A surface that mixes oily side chains with charged ones poses a chemical problem: a binder must displace water from the first kind without leaving the second buried and unpaired. Here that surface is a mostly helical site on a tail assembly chaperone, and its partner is a 67-residue minibinder. All structures and effects on binding are computed, not measured.

Target sequence: MAKAQLFTLDPKPTFKLPIEIPRPGENEPGKMTFTVRHRPIDEFSQTMQDTERKLSEYDDNDPDGFNVMVEAIMHVAEGWNLPDEFNAENVRRLVVNYPRAFGVFHTSYYLELMGLREKN

Starting binder sequence: MLWDKLSEKEKKKAIAIVEEAVREGLSFEEAEEELEKHGVKLLENEKVFLYMRAVDKVEKERRRERQ

Modelled complex:
């Protein structure tokens, strides 16, 4: 199947999102790549607003708060290049073991949707 | 929610720190470090929302300004 090369109003349904996640006790970040859905910016903005509201209901490190974070990631992401299976349980392992993962993922995704590069 | 425990003055300080970091071209991670340097404690998700709003604001300012 040939890849679309012309500009259209219908973006590709998914794209690759490489990110770097700070690792506790390590000098080098962990590198990984998500496969993410293209969400319209108004839909993504609403989802993040809803996520912010839900998270405000939980104390730090509340198990239900982590579940909200997992749901938010999986609303956008549908895969990754890790050897581990992409599923809610393993996304939860990511956000619990790497506290910066939630933020790095969502800010990187937002900047990609906006056409902005992190170096700016 | 740590954001809800901040006074309005502290909220304005946090907003200003992140906006200035964005204007200086700092990454999200560097903006988080600036908040920490200034003693502002926020949850990761709170910093995400603050950063996203700051990016939007700074981009709008740059579009209105020449050069």
């Amino acid at each position: 199947m040939a890849k679309a090369q012309l500009f259209t109003l219908d973006p590709k349904p998914t794209f690759k999102l490489p990110i770097e996640i700070p690792r506790p006790g390590e000098n080098e970040p962990g590198k990984m790549t998500f496969t993410v859905r293209h969400r319209p910016i108004d839909e993504f903005s609403q989802t993040m607003q809803d996520t912010e509201r839900k998270l405000s209901e939980y104390d730090d490190n509340d198990p239900d708060g982590f579940n909200v974070m997992v749901e938010a990631i999986m609303h956008v992401a549908e895969g990754w290049n890790l050897p581990d299976e992409f599923n809610a349980e393993n996304v939860r392992r990511l956000v619990v073991n790497y506290p910066r993962a939630f933020g790095v993922f969502h800010t990187s995704y937002y900047l990609e949707l906006m056409g902005l590069r992190e170096k700016n | 929610m740590l954001w809800d425990k901040l006074s309005e003055k502290e909220k304005k300080k946090a907003i200003a720190i992140v906006e200035e970091a964005v204007r200086e071209g700092l990454s999200f991670e560097e903006a988080e470090e600036e908040l920490e340097k200034h003693g502002v404690k926020l949850l990761e998700n709170e910093k995400v929302f603050l950063y996203m709003r700051a990016v939007d604001k700074v981009e709008k300012e740059r579009r209105r300004e020449r050069q």

Each trial edits the current lead, meaning the best binder so far, and is compared with it.

## Trial 1: N45I and M52I

With N45I and M52I, predicted binding rises sharply over the starting design. Both sit in binder helix 3. N45 touches only target L55, whereas I45 also reaches target E52 and F102, plausibly filling a hydrophobic space better than an amide. I52 keeps the methionine's contact with target Y110 but loses target F44. Neither edit is tested alone, and both carry forward.

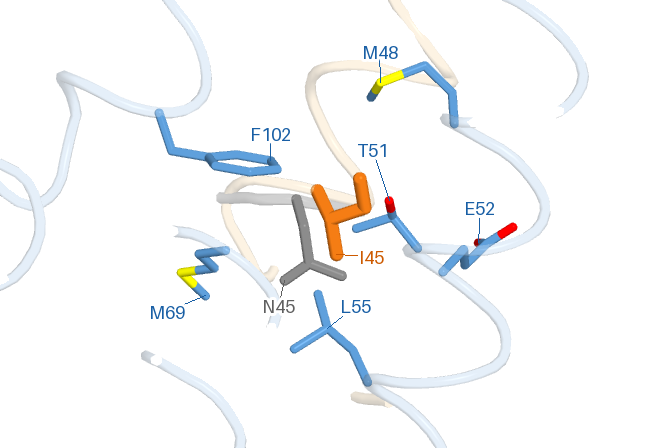
N45I near target E52, L55 and F102, with the old side chain gray, the new one orange and target residues blue. Dashes in these pictures mark polar contacts in a single prediction; the text goes by what most predictions agree on, which may be fewer bonds.

## Trial 2: F28G and E33Q

F28G and E33Q, in helix 2, leave the predicted hold far looser than the current lead's. The F28 ring covers target G103, V104 and T107, and glycine has no side chain to replace it. Q33 loses a glancing contact with target R100, and binder E29 loses its backbone hydrogen bond to that arginine. Uncovering the ring's patch probably contributes.

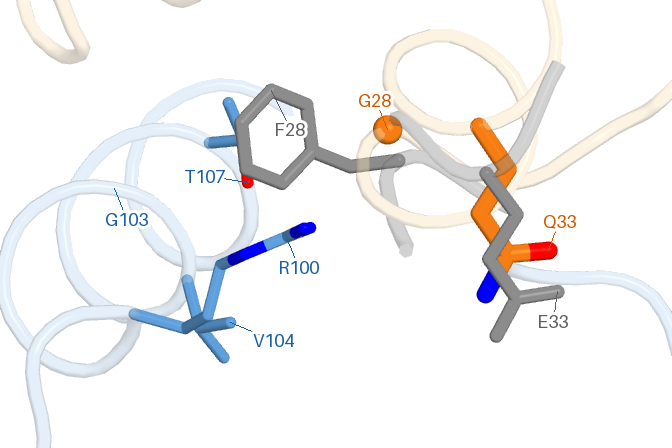
F28G and E33Q beside target R100, G103, V104 and T107.

## Trial 3: F28T and I45Y

The F28T and I45Y variant is predicted to bind much less tightly than the current lead. The small T28 reaches only target T107. Y45 keeps target L55 but loses target E52 and F102, suggesting that its ring cannot settle where isoleucine does. A salt bridge from binder R53 to target E52 appears without making up the difference.

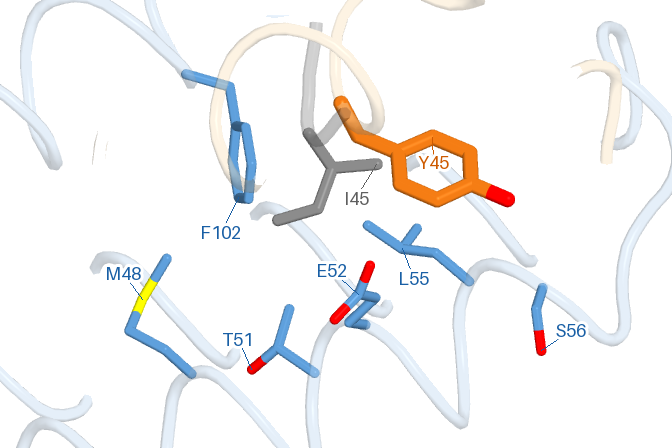
I45Y among target E52, L55 and F102.

## Trial 4: E33Q and E44L

E33Q and E44L send predicted binding far below the current lead's. E44, in helix 3, lies against target R100, F102 and G103. Leucine retains only F102 of these, adding a backbone hydrogen bond to target D60, while Q33 no longer brushes the arginine. Both edits remove negative charge near target R100, a plausible cause.

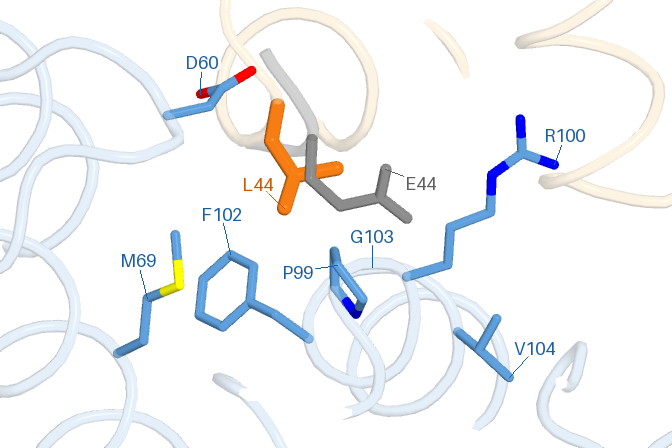
E44L with target D60, R100, F102 and G103.

## Trial 5: E32Q and E44Y

E32Q and E44Y greatly loosen the modelled hold relative to the current lead. E32, in helix 2, forms a salt bridge with target R100, which neutral glutamine cannot do, and Y44 replaces another nearby acid with a bulky ring. The variant cannot be placed reliably on the target, so lost attraction and crowding remain conjectures.

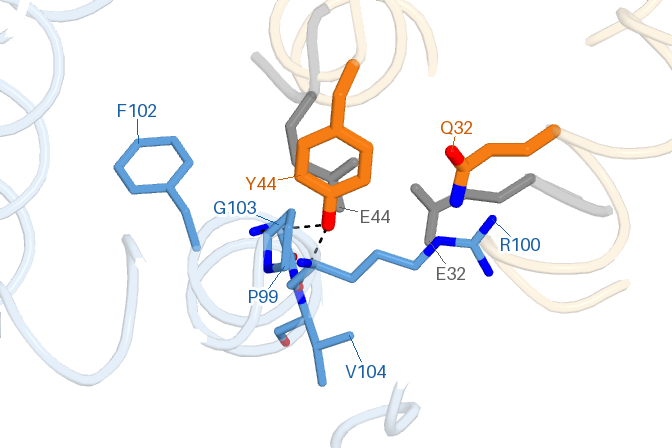
E44Y and E32Q with target R100, F102 and G103.

## Trial 6: E33Q and E44H

The E33Q and E44H variant is expected to bind far more weakly than the current lead. H44 stays against target R100 but leaves target F102 and G103, and Q33 has no lasting contact. New interactions elsewhere, including a hydrogen bond from binder D56 to target Y110, do not compensate. Histidine is mostly neutral, so lost negative charge again fits.

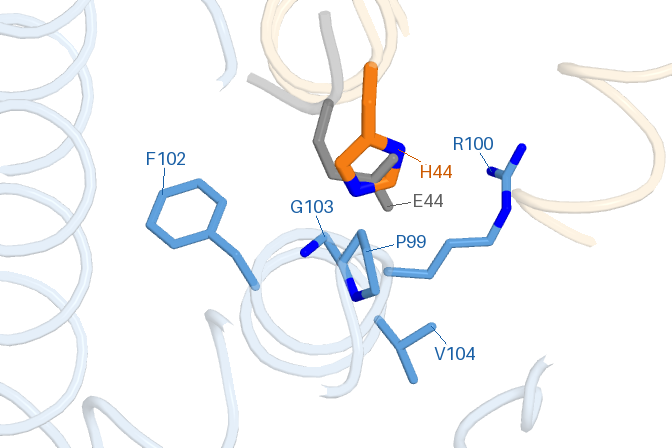
E44H beside target R100, F102 and G103.

## Trial 7: E29V and F49M

With E29V and F49M, computed binding goes up against the current lead. V29, in helix 2, keeps target P22 but gives up target V104 and the backbone hydrogen bond to target R100. M49, in helix 3, keeps target M48 and E52 but loses target Q49. Binder R53 regains its salt bridge to target E52. Flexible methionine may fit more easily than a ring, although these contacts do not clearly explain the gain. Both edits carry forward.

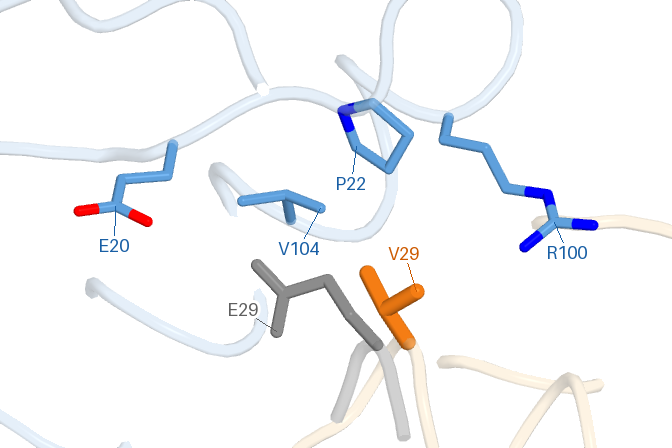
E29V near target P22, R100 and V104.

## Trial 8: E32Y and E36A

E32Y and E36A leave the predicted hold looser than the current lead's. Both helix 2 glutamates form salt bridges with target R100, whereas Y32 merely grazes it and A36 makes no stable contact. Binder E44 now pairs with the arginine, which may cushion the loss.

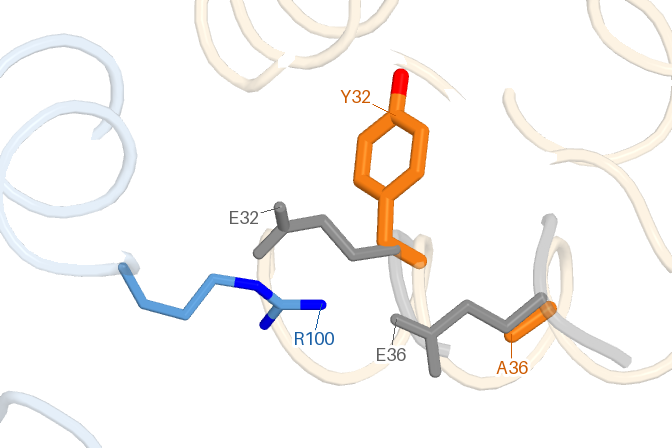
E32Y and E36A around target R100.

## Trial 9: F28Y and I45L

The F28Y and I45L variant is predicted to bind far less tightly than the current lead. Y28 covers the same target residues as phenylalanine, and L45 keeps isoleucine's partners while adding target T51. The contacts do not explain the drop. A partly buried hydroxyl or altered branching could carry a cost, since touching the same residues does not guarantee the same fit.

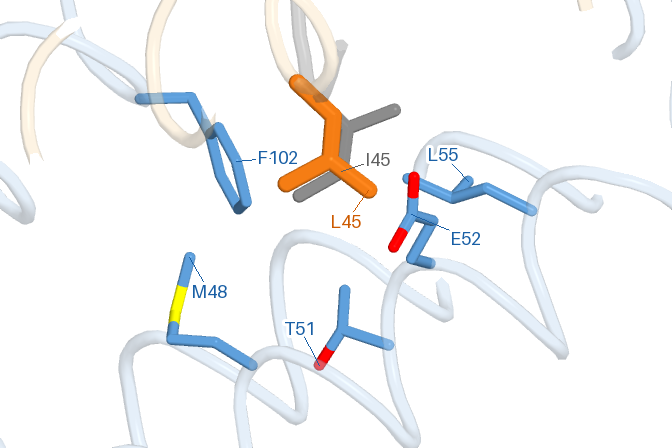
I45L among target T51, E52, L55 and F102.

## Trial 10: F28W and R53K

F28W and R53K bring modelled binding down from the current lead. W28 still covers target G103, V104 and T107. K53, in helix 3, keeps the positive charge but loses the salt bridge to target E52. Either the larger ring or the missing bridge could be responsible, and this trial cannot separate them.

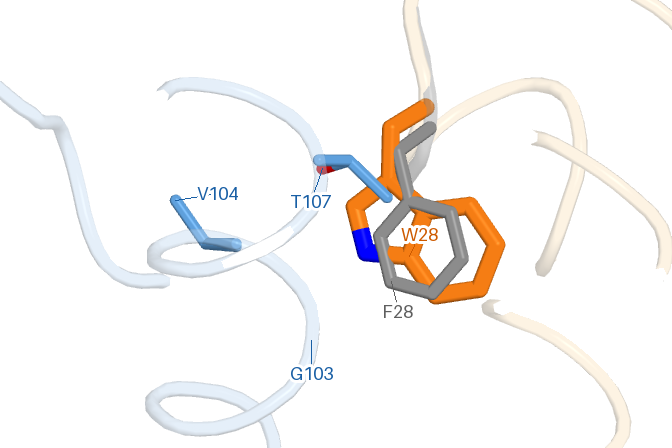
F28W against target G103, V104 and T107.

## Trial 11: V29Y and V48N

V29Y and V48N make the computed hold much looser than the current lead's. Y29 adds contact with target R100. In helix 3, V48 rests on target G103 and T107, while N48 hydrogen bonds to the target's G103 backbone, H106 and T107. These bonds may not repay the cost of taking an amide out of water. Nearby packing also suffers, as binder I45 loses target F102 and binder M49 loses target M48.

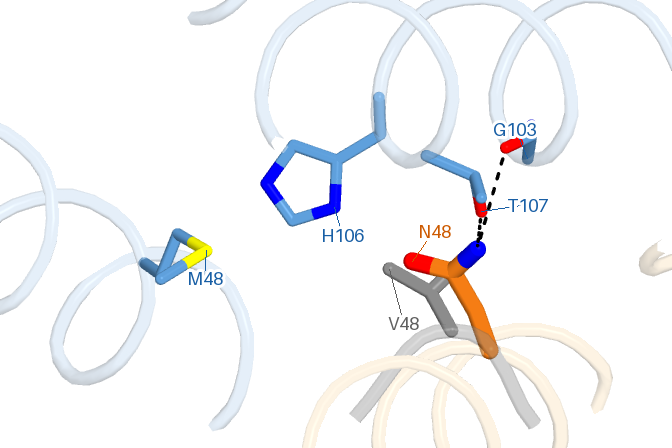
V48N beside target G103, H106 and T107.

## Trial 12: E36Y and I52Y

The E36Y and I52Y variant is expected to bind much more weakly than the current lead. The edits remove an acid paired with target R100 and enlarge a side chain lying against target Y110. Lost attraction or crowding could follow, but no dependable bound structure emerges to check either idea.

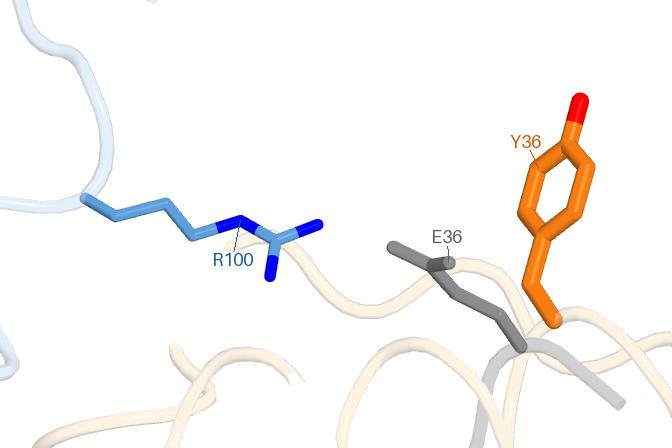
E36Y near target R100, with the variant laid onto the earlier design's pose.

## Trial 13: F28H and E44W

With F28H and E44W, predicted binding falls below the current lead's. H28 loses target V104. W44 trades target G103 for target D60, M69, P99 and R100, hydrogen bonding to the aspartate. Meanwhile binder V48 loses target T107 and binder Y51 loses target L111, so the tryptophan's wider reach may come at the expense of packing along the helix.

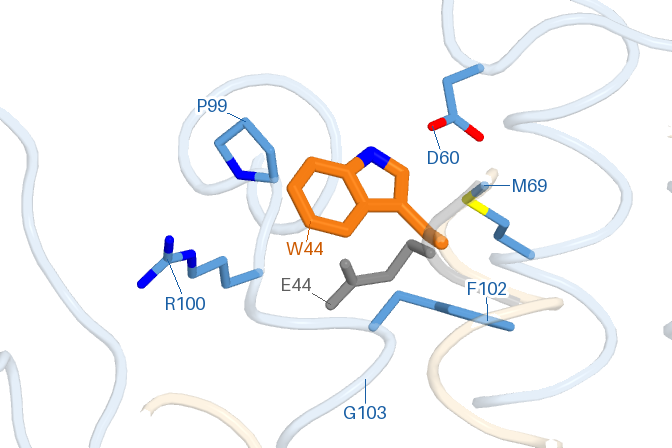
E44W among target D60, M69, P99 and R100.

## Trial 14: E33D and V48T

E33D and V48T leave the predicted hold tighter than the current lead's. E33 has no stable partner, but the shorter D33 forms a salt bridge with target R100. T48 keeps target G103 and loses target T107. Unlike asparagine, threonine preserves valine's branched shape, which may make its polarity tolerable. Binder V29 gains a backbone hydrogen bond to target R100, and binder E44 bonds to the backbone of target G103. The edits share the credit and carry forward.

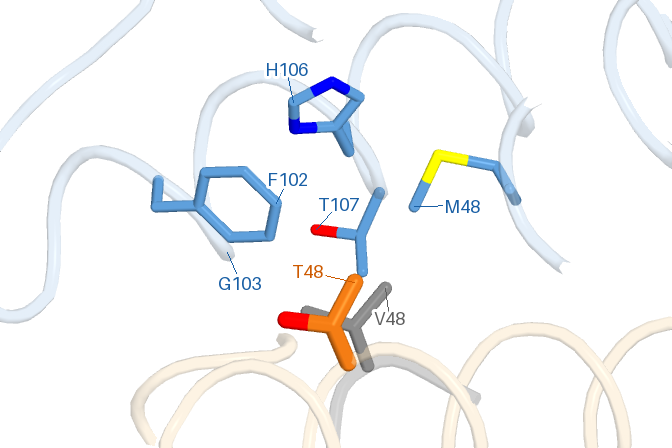
V48T near target F102, G103 and T107.

## Trial 15: M1W and D33E

The M1W and D33E variant is predicted to bind far less tightly than the current lead. W1, in the terminal loop, touches target S56 just as methionine does. E33 loses the salt bridge to target R100, and binder V29 also lets go of that arginine, although binder E36 pairs with it. The placement of the charge may matter, but a cost from tryptophan cannot be excluded.

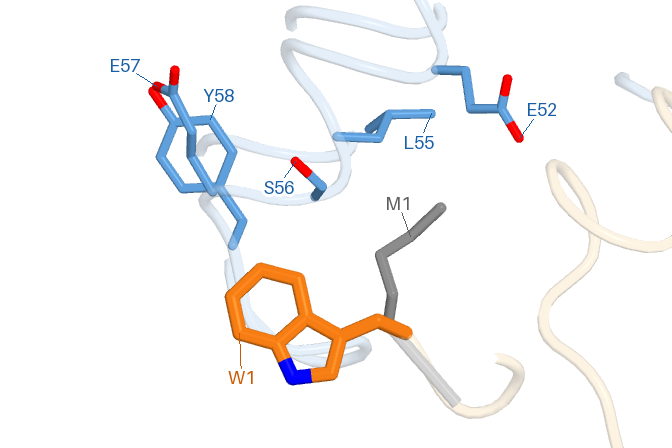
M1W near target L55, S56 and E57.

## Trial 16: F28H and E59L

F28H and E59L lower computed binding relative to the current lead. H28 retains target G103, V104 and T107, and L59, in helix 3, retains target L116. Unchanged partners offer no explanation, though the more polar histidine ring may suit its patch less well than phenylalanine.

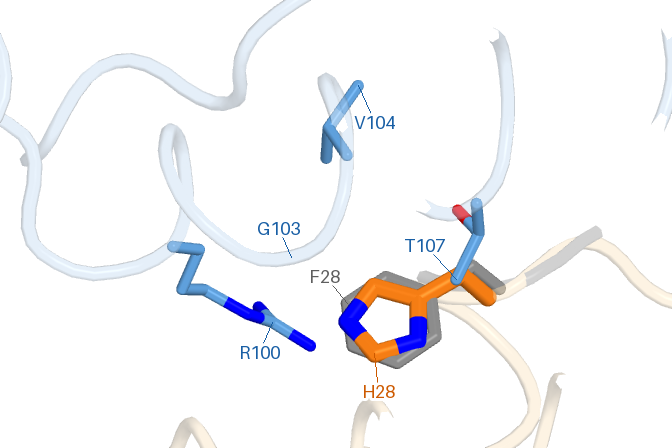
F28H against target G103, V104 and T107.

## Trial 17: E32K and V55W

E32K and V55W leave the modelled hold far looser than the current lead's. K32 replaces a salt bridge with a positive charge close to target R100, and binder V29 loses its backbone hydrogen bond there. W55, in helix 3, keeps target Y110 and L111 and adds target L116. Repulsion is a likely cause, though the added bulk may contribute.

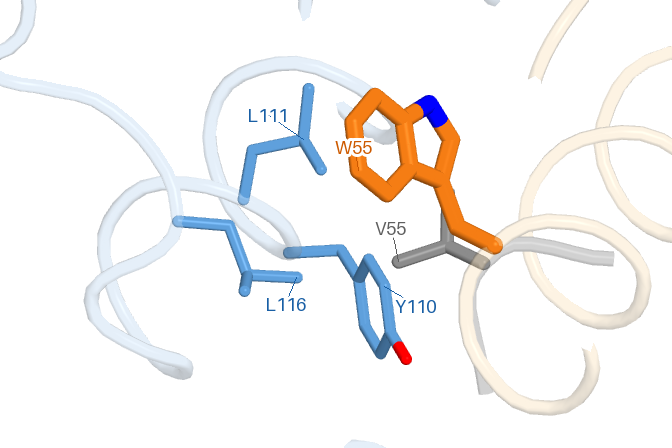
V55W beside target Y110, L111 and L116.

## Trial 18: R53N and E59V

The R53N and E59V variant is expected to bind about as tightly as the current lead, which stays in place. N53 loses the salt bridge to target E52, while V59 touches target L116 as glutamate does. Unless the edits offset each other, this bridge appears to be worth little.

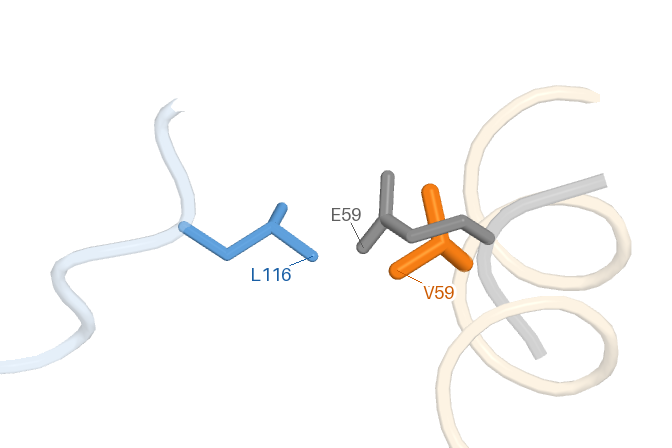
E59V next to target L116.

## Trial 19: E20K and R53E

With E20K and R53E, predicted binding is level with the current lead's, and neither edit is kept. Position 20, in helix 1, makes no lasting target contact with either side chain. E53 loses the bridge to target E52. Tolerance of even a reversed charge here suggests that the loss in trial 10 owes more to F28W than to R53K.

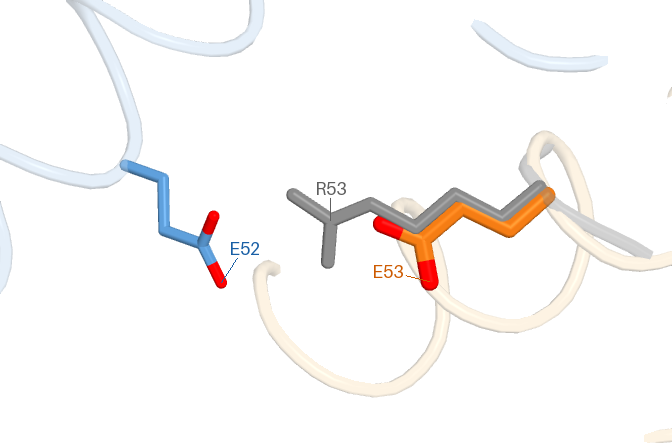
R53E with target E52.

## What the target wants

The best design overall comes from trial 14. It carries E29V, E33D, N45I, V48T, F49M and M52I, and is predicted to bind far more tightly than the start.

Final binder sequence: MLWDKLSEKEKKKAIAIVEEAVREGLSFVEAEDELEKHGVKLLEIEKTMLYIRAVDKVEKERRRERQ

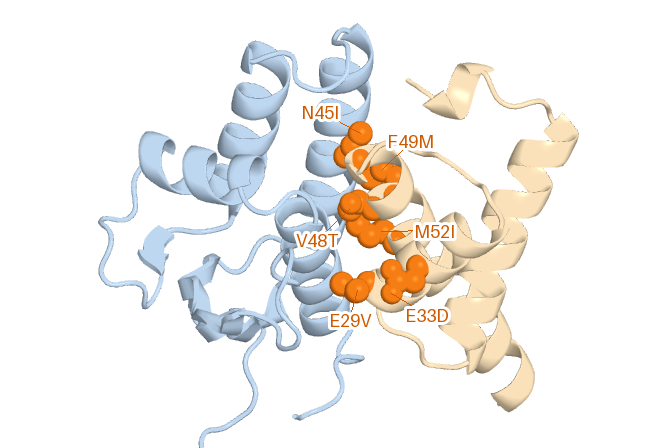
The whole final complex, with the target pale blue, the binder pale orange and side chains that differ from the start as orange spheres.

The predictions favor acids around target R100: binder E32 and D33 form salt bridges with it, while binder E44 lies alongside and bonds to the backbone of target G103. They also favor phenylalanine at binder position 28, over target G103, V104 and T107. Every variant replacing it fares worse, though always with a companion edit.

Along helix 3, the preference is for moderately sized, mostly nonpolar side chains. Binder I45 meets target L55 and F102, the small branched T48 meets target G103, M49 meets target M48, and I52 and V55 meet target Y110. Binder positions 53 and 59 appear permissive.

The predictions argue against removing or reversing negative charge near target R100, placing an amide at binder position 48, or introducing large rings at binder positions 44, 45, 52 and 55. They favor matched shape and well-placed charge over simply touching more of the target.